# An antibody Fv against a Robertmurraya SCP2 sterol-binding domain

## The starting design

The target is an SCP2 sterol-binding domain-containing protein from Robertmurraya, possibly a single domain of it, and the binder is an antibody Fv. All structures and outcomes here are predicted by a structural model, and none has been checked by experiment.

Target sequence: MLVELQKTVNEWNNRSHLLPFLKKASTVICIKSEDEVFFIHISKGNVELLLEGNHHIDAQLQGKKDHLLSLLRGEFKLRQAMVSNLVTLQASFRTTLYLETMFFLVKPYKLVDNI

Starting design: VH: EVQLQQSGGELAKPGASVKMSCKSSGYTFMKHLMHWAKQAAGAGLEWIGYISPLNGKAAYNAAFKGKATLAADKSSSTAYMAAAALTSEDSAVYYCARSRQGRLDYWGQGTTLTVSS VL: DVLMTQAPLTLPVSLGDQASISCRSSQALESSNGNTGLEWYLQKPGQSPALLIYKVSNRFSGVPDRFSGSGSGTDFTLKISRVEAEDLGVYYCFQSAHKPRTFGGGTKLEIK

Numbering is sequential along each chain. Binder residues are marked HC (heavy chain) or LC (light chain), and unmarked residues belong to the target.

The heavy chain covers a hydrophobic patch and the acidic residues around it. HC L54 rests on L2, L49 and L51, and HC L33 on L51 and E52. HC K31 forms a salt bridge with E36, and HC K57 with E48. E52 hydrogen-bonds to HC S99 and the HC G102 backbone and pairs with LC R101. CDR-L1 lies along the target loop that carries H55 and I57.

Each trial is compared with the parent sequence, the best design up to that point.

## CDR-L1 and CDR-H3

Trial 1, LC S32N, comes out ahead in the prediction. The serine already hydrogen-bonds to the backbones of H55 and I57. Asparagine keeps those bonds, adds one to H56 and sits against H56 and I57, probably because its amide reaches farther while remaining compact and polar. The HC Q101 backbone also gains a bond to E52. This variant becomes the parent sequence.

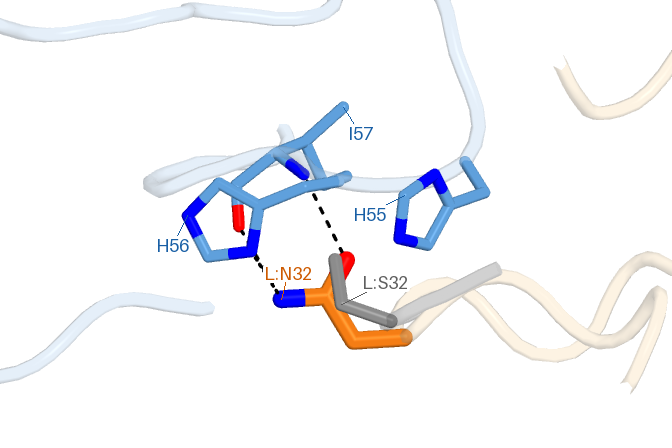
LC S32N beside H55, H56 and I57, with the old side chain in gray, the new one in orange and target residues in blue. In every panel, a dashed line is a polar contact in that particular model; a bond that most other predictions lack is treated as absent in the text.

In trial 2, HC Q101H falls far behind. Histidine touches V37 as glutamine does, but the position loses its backbone bond to E52, and LC N32 loses its backbone bond to H55. The stiffer ring may disturb how CDR-H3 sits, with effects reaching the light chain.

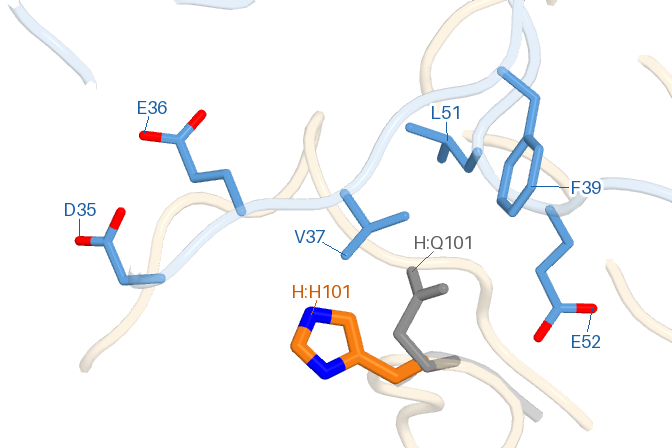
HC Q101H with target residues including V37 and E52.

## The L51 patch and the H55 loop

Trial 3 combines HC S52N + LC H98Y and comes out behind. Both new side chains turn a glancing contact into a closer one, HC N52 in CDR-H2 with L51 and LC Y98 in CDR-L3 with H55. HC N55 gains a hydrogen bond to E48. However, the HC K57 salt bridge disappears, and HC L54 and HC Q101 lose contact with L51 and V37, respectively. These losses may outweigh the gains, but neither mutation can be singled out.

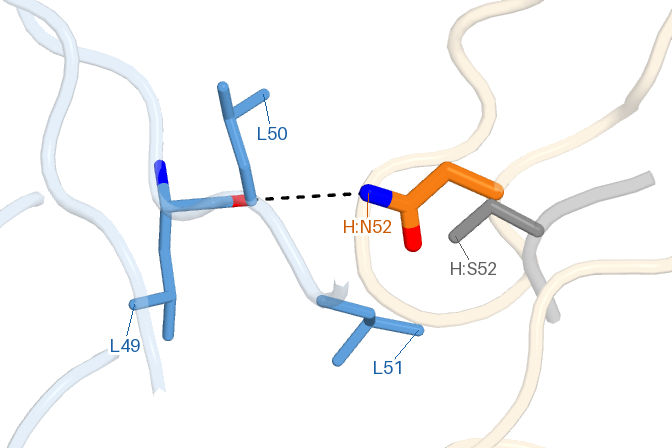
HC S52N near L49, L50 and L51.

LC N32Y, in trial 4, also trails the parent sequence. Tyrosine lies against C30, F39 and I57 but gives up all of the asparagine's hydrogen bonds, and LC N33 loses contact with I57. Aromatic packing appears to be a poor substitute for polar bonds to this loop.

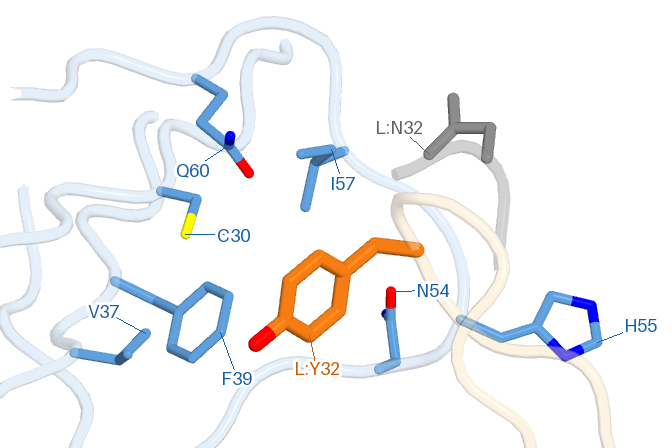
LC N32Y with target residues including C30, F39, H55 and I57.

Trial 5, HC M30S + LC R101T, comes out about level. HC position 30 in CDR-H1 only grazes L2 and L51 with either side chain. Threonine removes the LC R101 salt bridge to E52 and finds no lasting contact, which suggests that this bridge contributes little here. The parent sequence is kept.

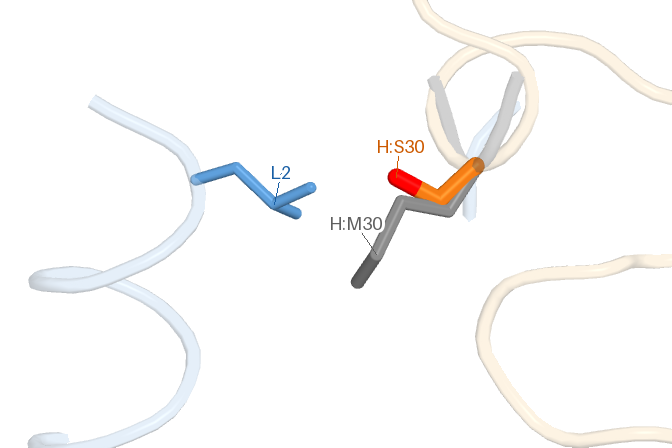
HC M30S near L2.

Trial 6 introduces LC N32M, and the prediction puts it behind. Methionine still touches H56, but the position's hydrogen bonds vanish, as does the HC Q101 backbone bond to E52. A flexible nonpolar side chain apparently cannot do the amide's job.

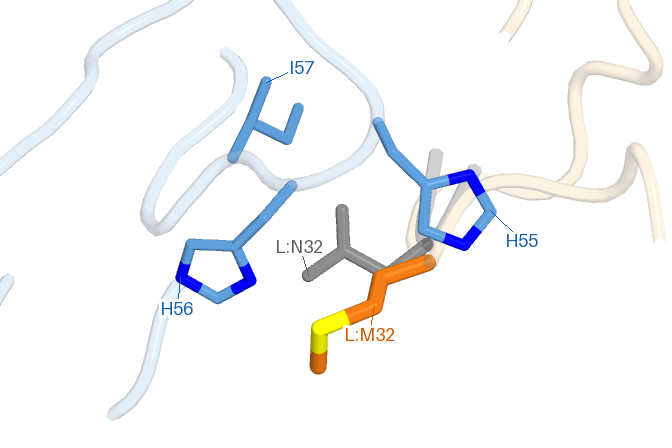
LC N32M beside H55, H56 and I57.

With HC S52N + HC R103Y, trial 7 lands far behind. In the parent sequence, HC S52 brushes L51 and HC R103 in CDR-H3 has no stable target contact. The variant cannot be placed reliably on the target, so contacts do not explain the result.

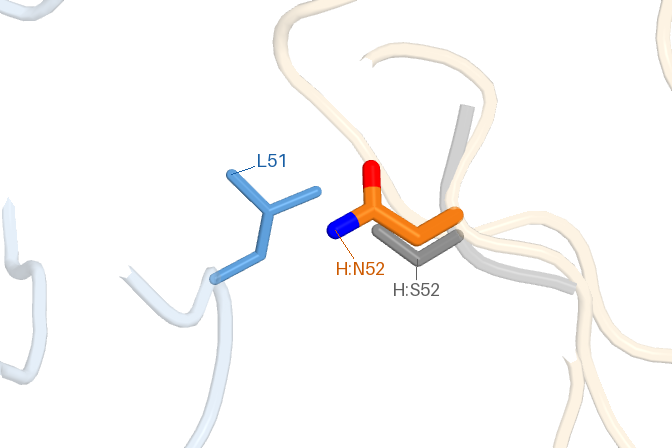
HC S52N near L51, with the variant superimposed on the earlier design's pose.

Trial 8, LC N33Y + LC H98Y, comes out ahead. LC N33 touches only I57, whereas tyrosine spans F39 and I57 and hydrogen-bonds to the N54 backbone. A ring with a polar tip plausibly suits hydrophobic residues bordered by exposed backbone. LC Y98 again sits closer against H55 than histidine does. Their separate contributions are unknown, and both mutations enter the parent sequence.

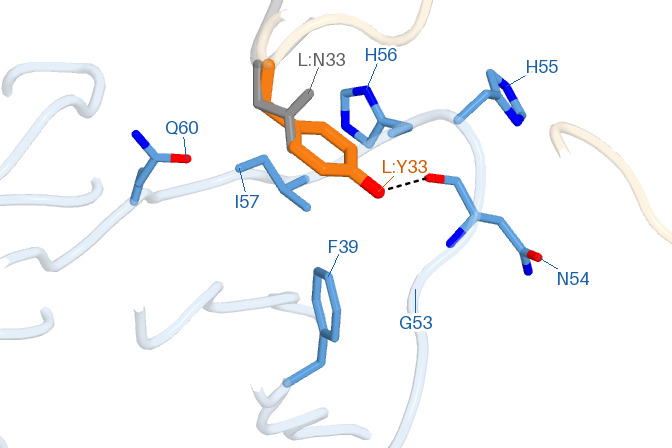
LC N33Y with target residues including F39, N54 and I57.

## E52 and the neighbouring surfaces

HC S52D + HC Q101M leaves trial 9 far behind in the prediction. Aspartate, like serine, hardly reaches L51, and it brings negative charge toward an acidic surface. Methionine only skims D35, and the position's backbone bond to E52 is lost, as it is with histidine. Either change could be responsible, and a regained salt bridge between LC R101 and E52 does not compensate.

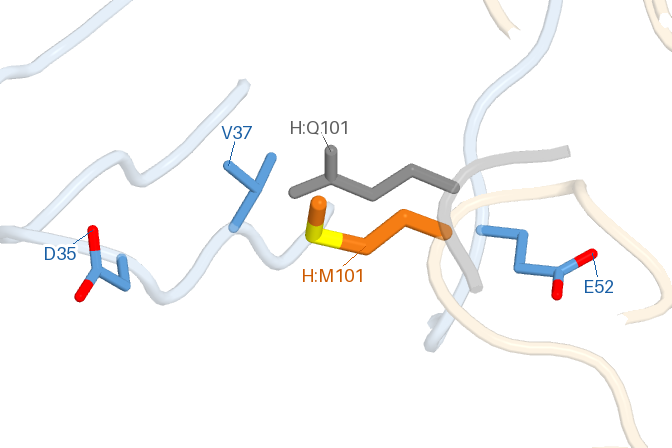
HC Q101M near D35, V37 and E52.

In trial 10, LC N32G comes out behind. Glycine makes no lasting contact, LC S31 leaves H55, and LC Y33 trades F39 and N54 for Q90. New bonds to H55 from LC E30 and LC Y98 do not make up the difference. The asparagine side chain likely helps hold its neighbours in position.

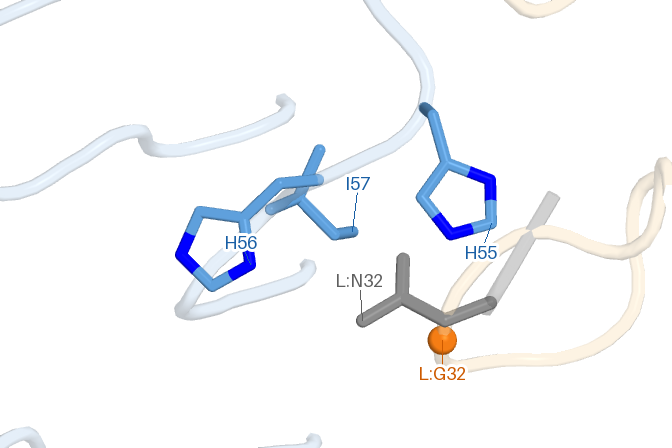
LC N32G beside H55, H56 and I57.

Trial 11, HC H32L + HC S99T, drops far behind. In the parent sequence, HC H32 lightly touches L51 and HC S99 hydrogen-bonds to E52. Threonine retains a hydroxyl, yet the variant has no dependable pose, leaving the cause unresolved.

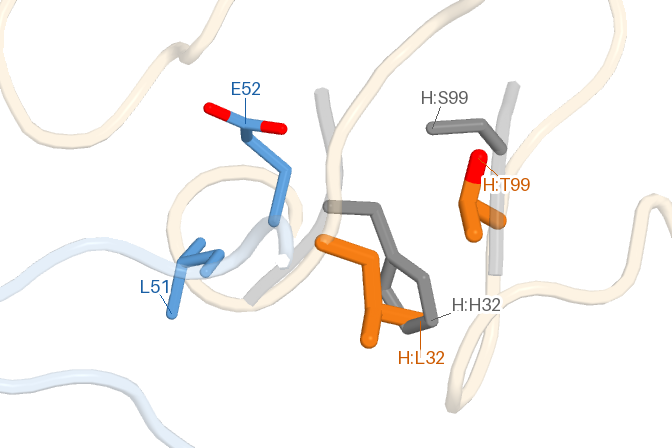
HC H32L + HC S99T near L51 and E52.

LC R101P makes little difference to the prediction in trial 12. The arginine's hydrogen bond to N54 goes, proline makes no stable contact, and LC Y33 loses F39. Together with the threonine variant, this suggests that the arginine is dispensable at this stage. The parent sequence stays.

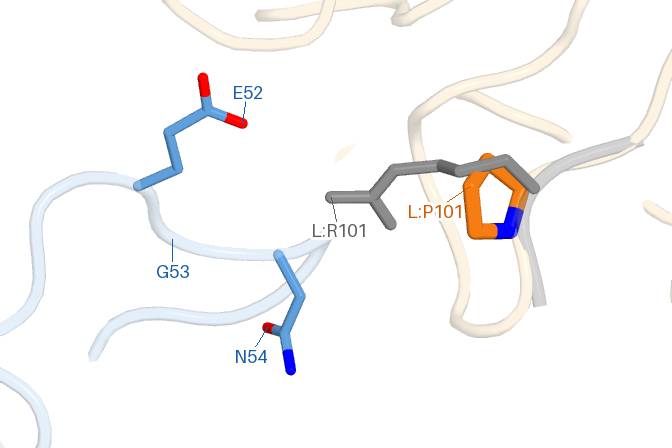
LC R101P near E52, G53 and N54.

Trial 13 pairs HC S52T + HC L54H and comes out behind. Threonine loses the faint contact with L51. Histidine keeps L2 and L51 and hydrogen-bonds to Q6, but gives up L49, while HC K31 leaves L2. The leucine-rich patch may prefer a nonpolar partner, although the two mutations are not separated.

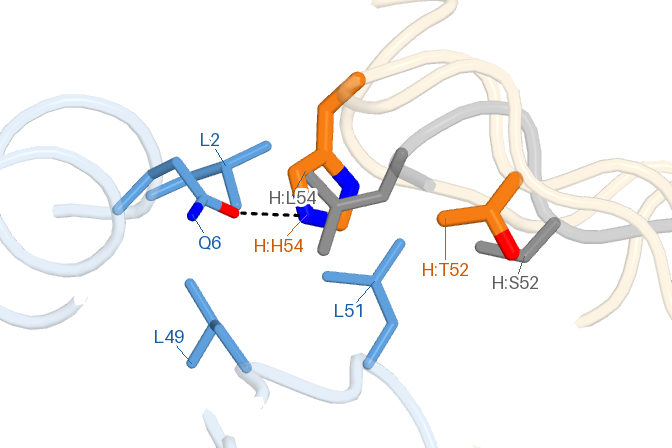
HC S52T + HC L54H near L2, Q6, L49 and L51.

The prediction also puts HC S99N + LC N32Y behind in trial 14. HC N99 loses the serine's bond to E52, and LC Y32 again exchanges hydrogen bonds for contact with F39 and I57. The binder shifts, so that HC Y50 engages E52 while the HC Q101 and HC G102 backbones release it, and HC K31 approaches the like-charged K65. Since LC N32Y is unfavorable alone in an earlier parent sequence, the cost of HC S99N is unclear.

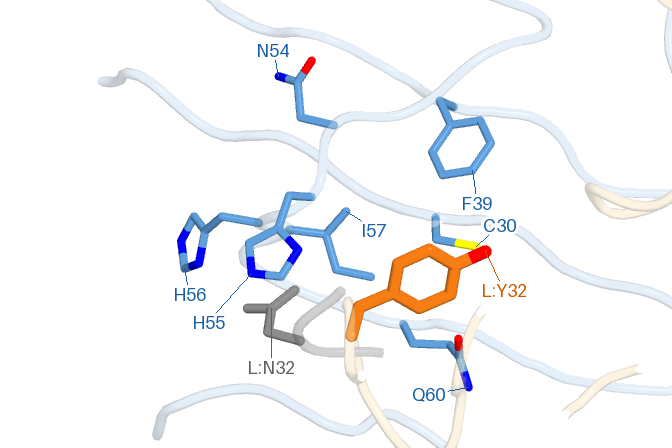
LC N32Y with target residues including F39, H55, H56 and I57.

In trial 15, LC N32W falls behind. Tryptophan reaches C30, F39 and I57 at the expense of the asparagine's hydrogen bonds. LC Y33 loses F39 and N54, suggesting that the adjacent rings compete for one surface. The HC Q101 bond to E52 also goes, and LC K55 nears the positive K32, although LC R101 pairs with E52.

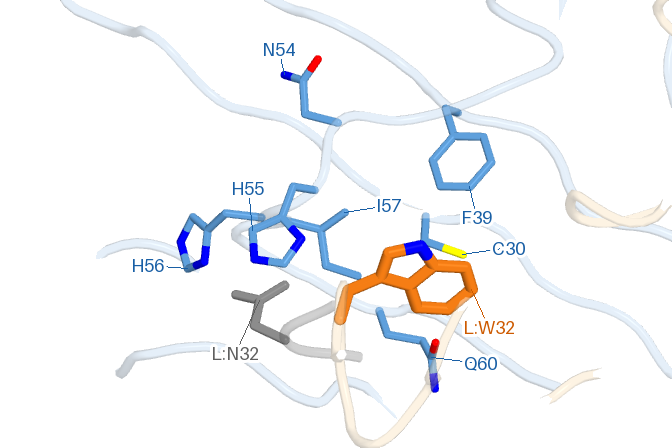
LC N32W with target residues including C30, F39, N54 and I57.

## The E48–E52 stretch and CDR-L1

Trial 16, HC L33H + HC S52N, comes out ahead. Histidine keeps the leucine's contacts with L51 and E52, extends to L50, and hydrogen-bonds to E52 and the L51 backbone. HC N52 bonds to E48 and the L49 backbone. HC H35 and HC Y50 now engage E52, and HC P53 meets L51, while the HC K31 and HC K57 salt bridges are lost.

Neutral hydrogen-bonding groups seem well matched to this strand's exposed backbone and flanking carboxylates. HC S52N fares poorly in both earlier pairings, so its value may depend on HC H33, though neither is tested alone. Both are carried forward.

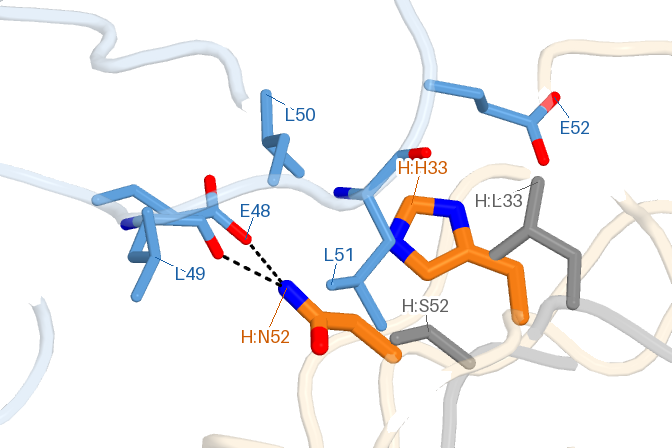
HC L33H + HC S52N along E48, L49, L50, L51 and E52.

Trial 17, LC E30H + LC Y33N, comes out behind. Histidine loses the glutamate's marginal contact with H55. Restoring asparagine keeps I57 but forfeits F39 and the N54 bond, and HC Y50 loses E52. This supports a role for LC Y33 without isolating it.

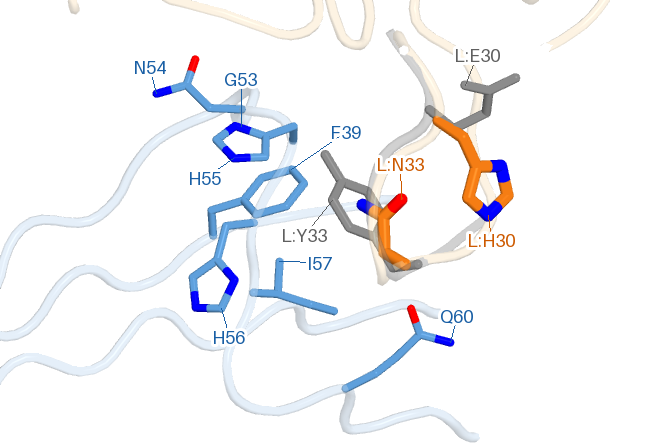
LC E30H + LC Y33N with target residues including F39, N54, H55 and I57.

## The resulting complex

The best design is that of trial 16, carrying HC L33H + HC S52N + LC S32N + LC N33Y + LC H98Y. It comes out far ahead of the starting design in the prediction, with a confidently modelled interface.

Final design: VH: EVQLQQSGGELAKPGASVKMSCKSSGYTFMKHHMHWAKQAAGAGLEWIGYINPLNGKAAYNAAFKGKATLAADKSSSTAYMAAAALTSEDSAVYYCARSRQGRLDYWGQGTTLTVSS VL: DVLMTQAPLTLPVSLGDQASISCRSSQALESNYGNTGLEWYLQKPGQSPALLIYKVSNRFSGVPDRFSGSGSGTDFTLKISRVEAEDLGVYYCFQSAYKPRTFGGGTKLEIK

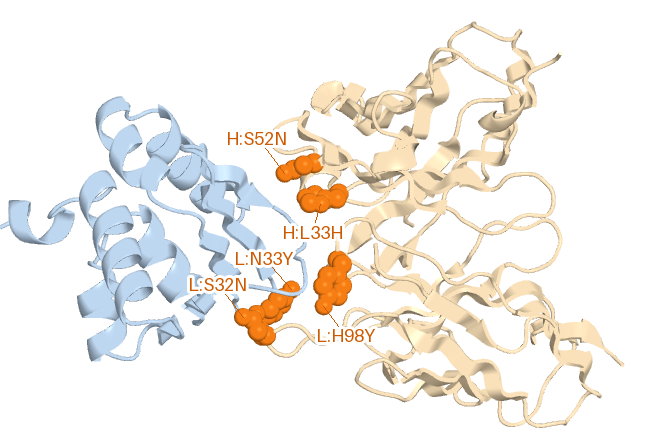
The whole final complex, with the target in pale blue, the binder in pale orange and side chains that differ from the start as orange spheres.

## What the target wants from a binder

Along E48–E52, the predictions favor neutral polar side chains that bond to both backbone and carboxylates. HC H33 and HC N52 do this as a pair, with HC H35 and HC S99 also bonding to E52 and HC N55 to E48. Beside them, nonpolar HC L54 covers L2, L49 and L51.

At the N54–I57 loop, the predictions favor a compact hydrogen-bonding residue at LC position 32, with asparagine the best tried. Aromatic bulk fits better at LC position 33, against F39 and I57, and at LC position 98, against H55.

The predictions disfavor aromatics, methionine or glycine at LC position 32 and histidine at HC position 101. HC H32, HC L54, HC S99, HC Q101 and HC R103 are best retained, though most of that evidence comes from paired mutations. Salt bridges appear less important to predicted binding than close packing combined with hydrogen bonds to the target's backbone and E52.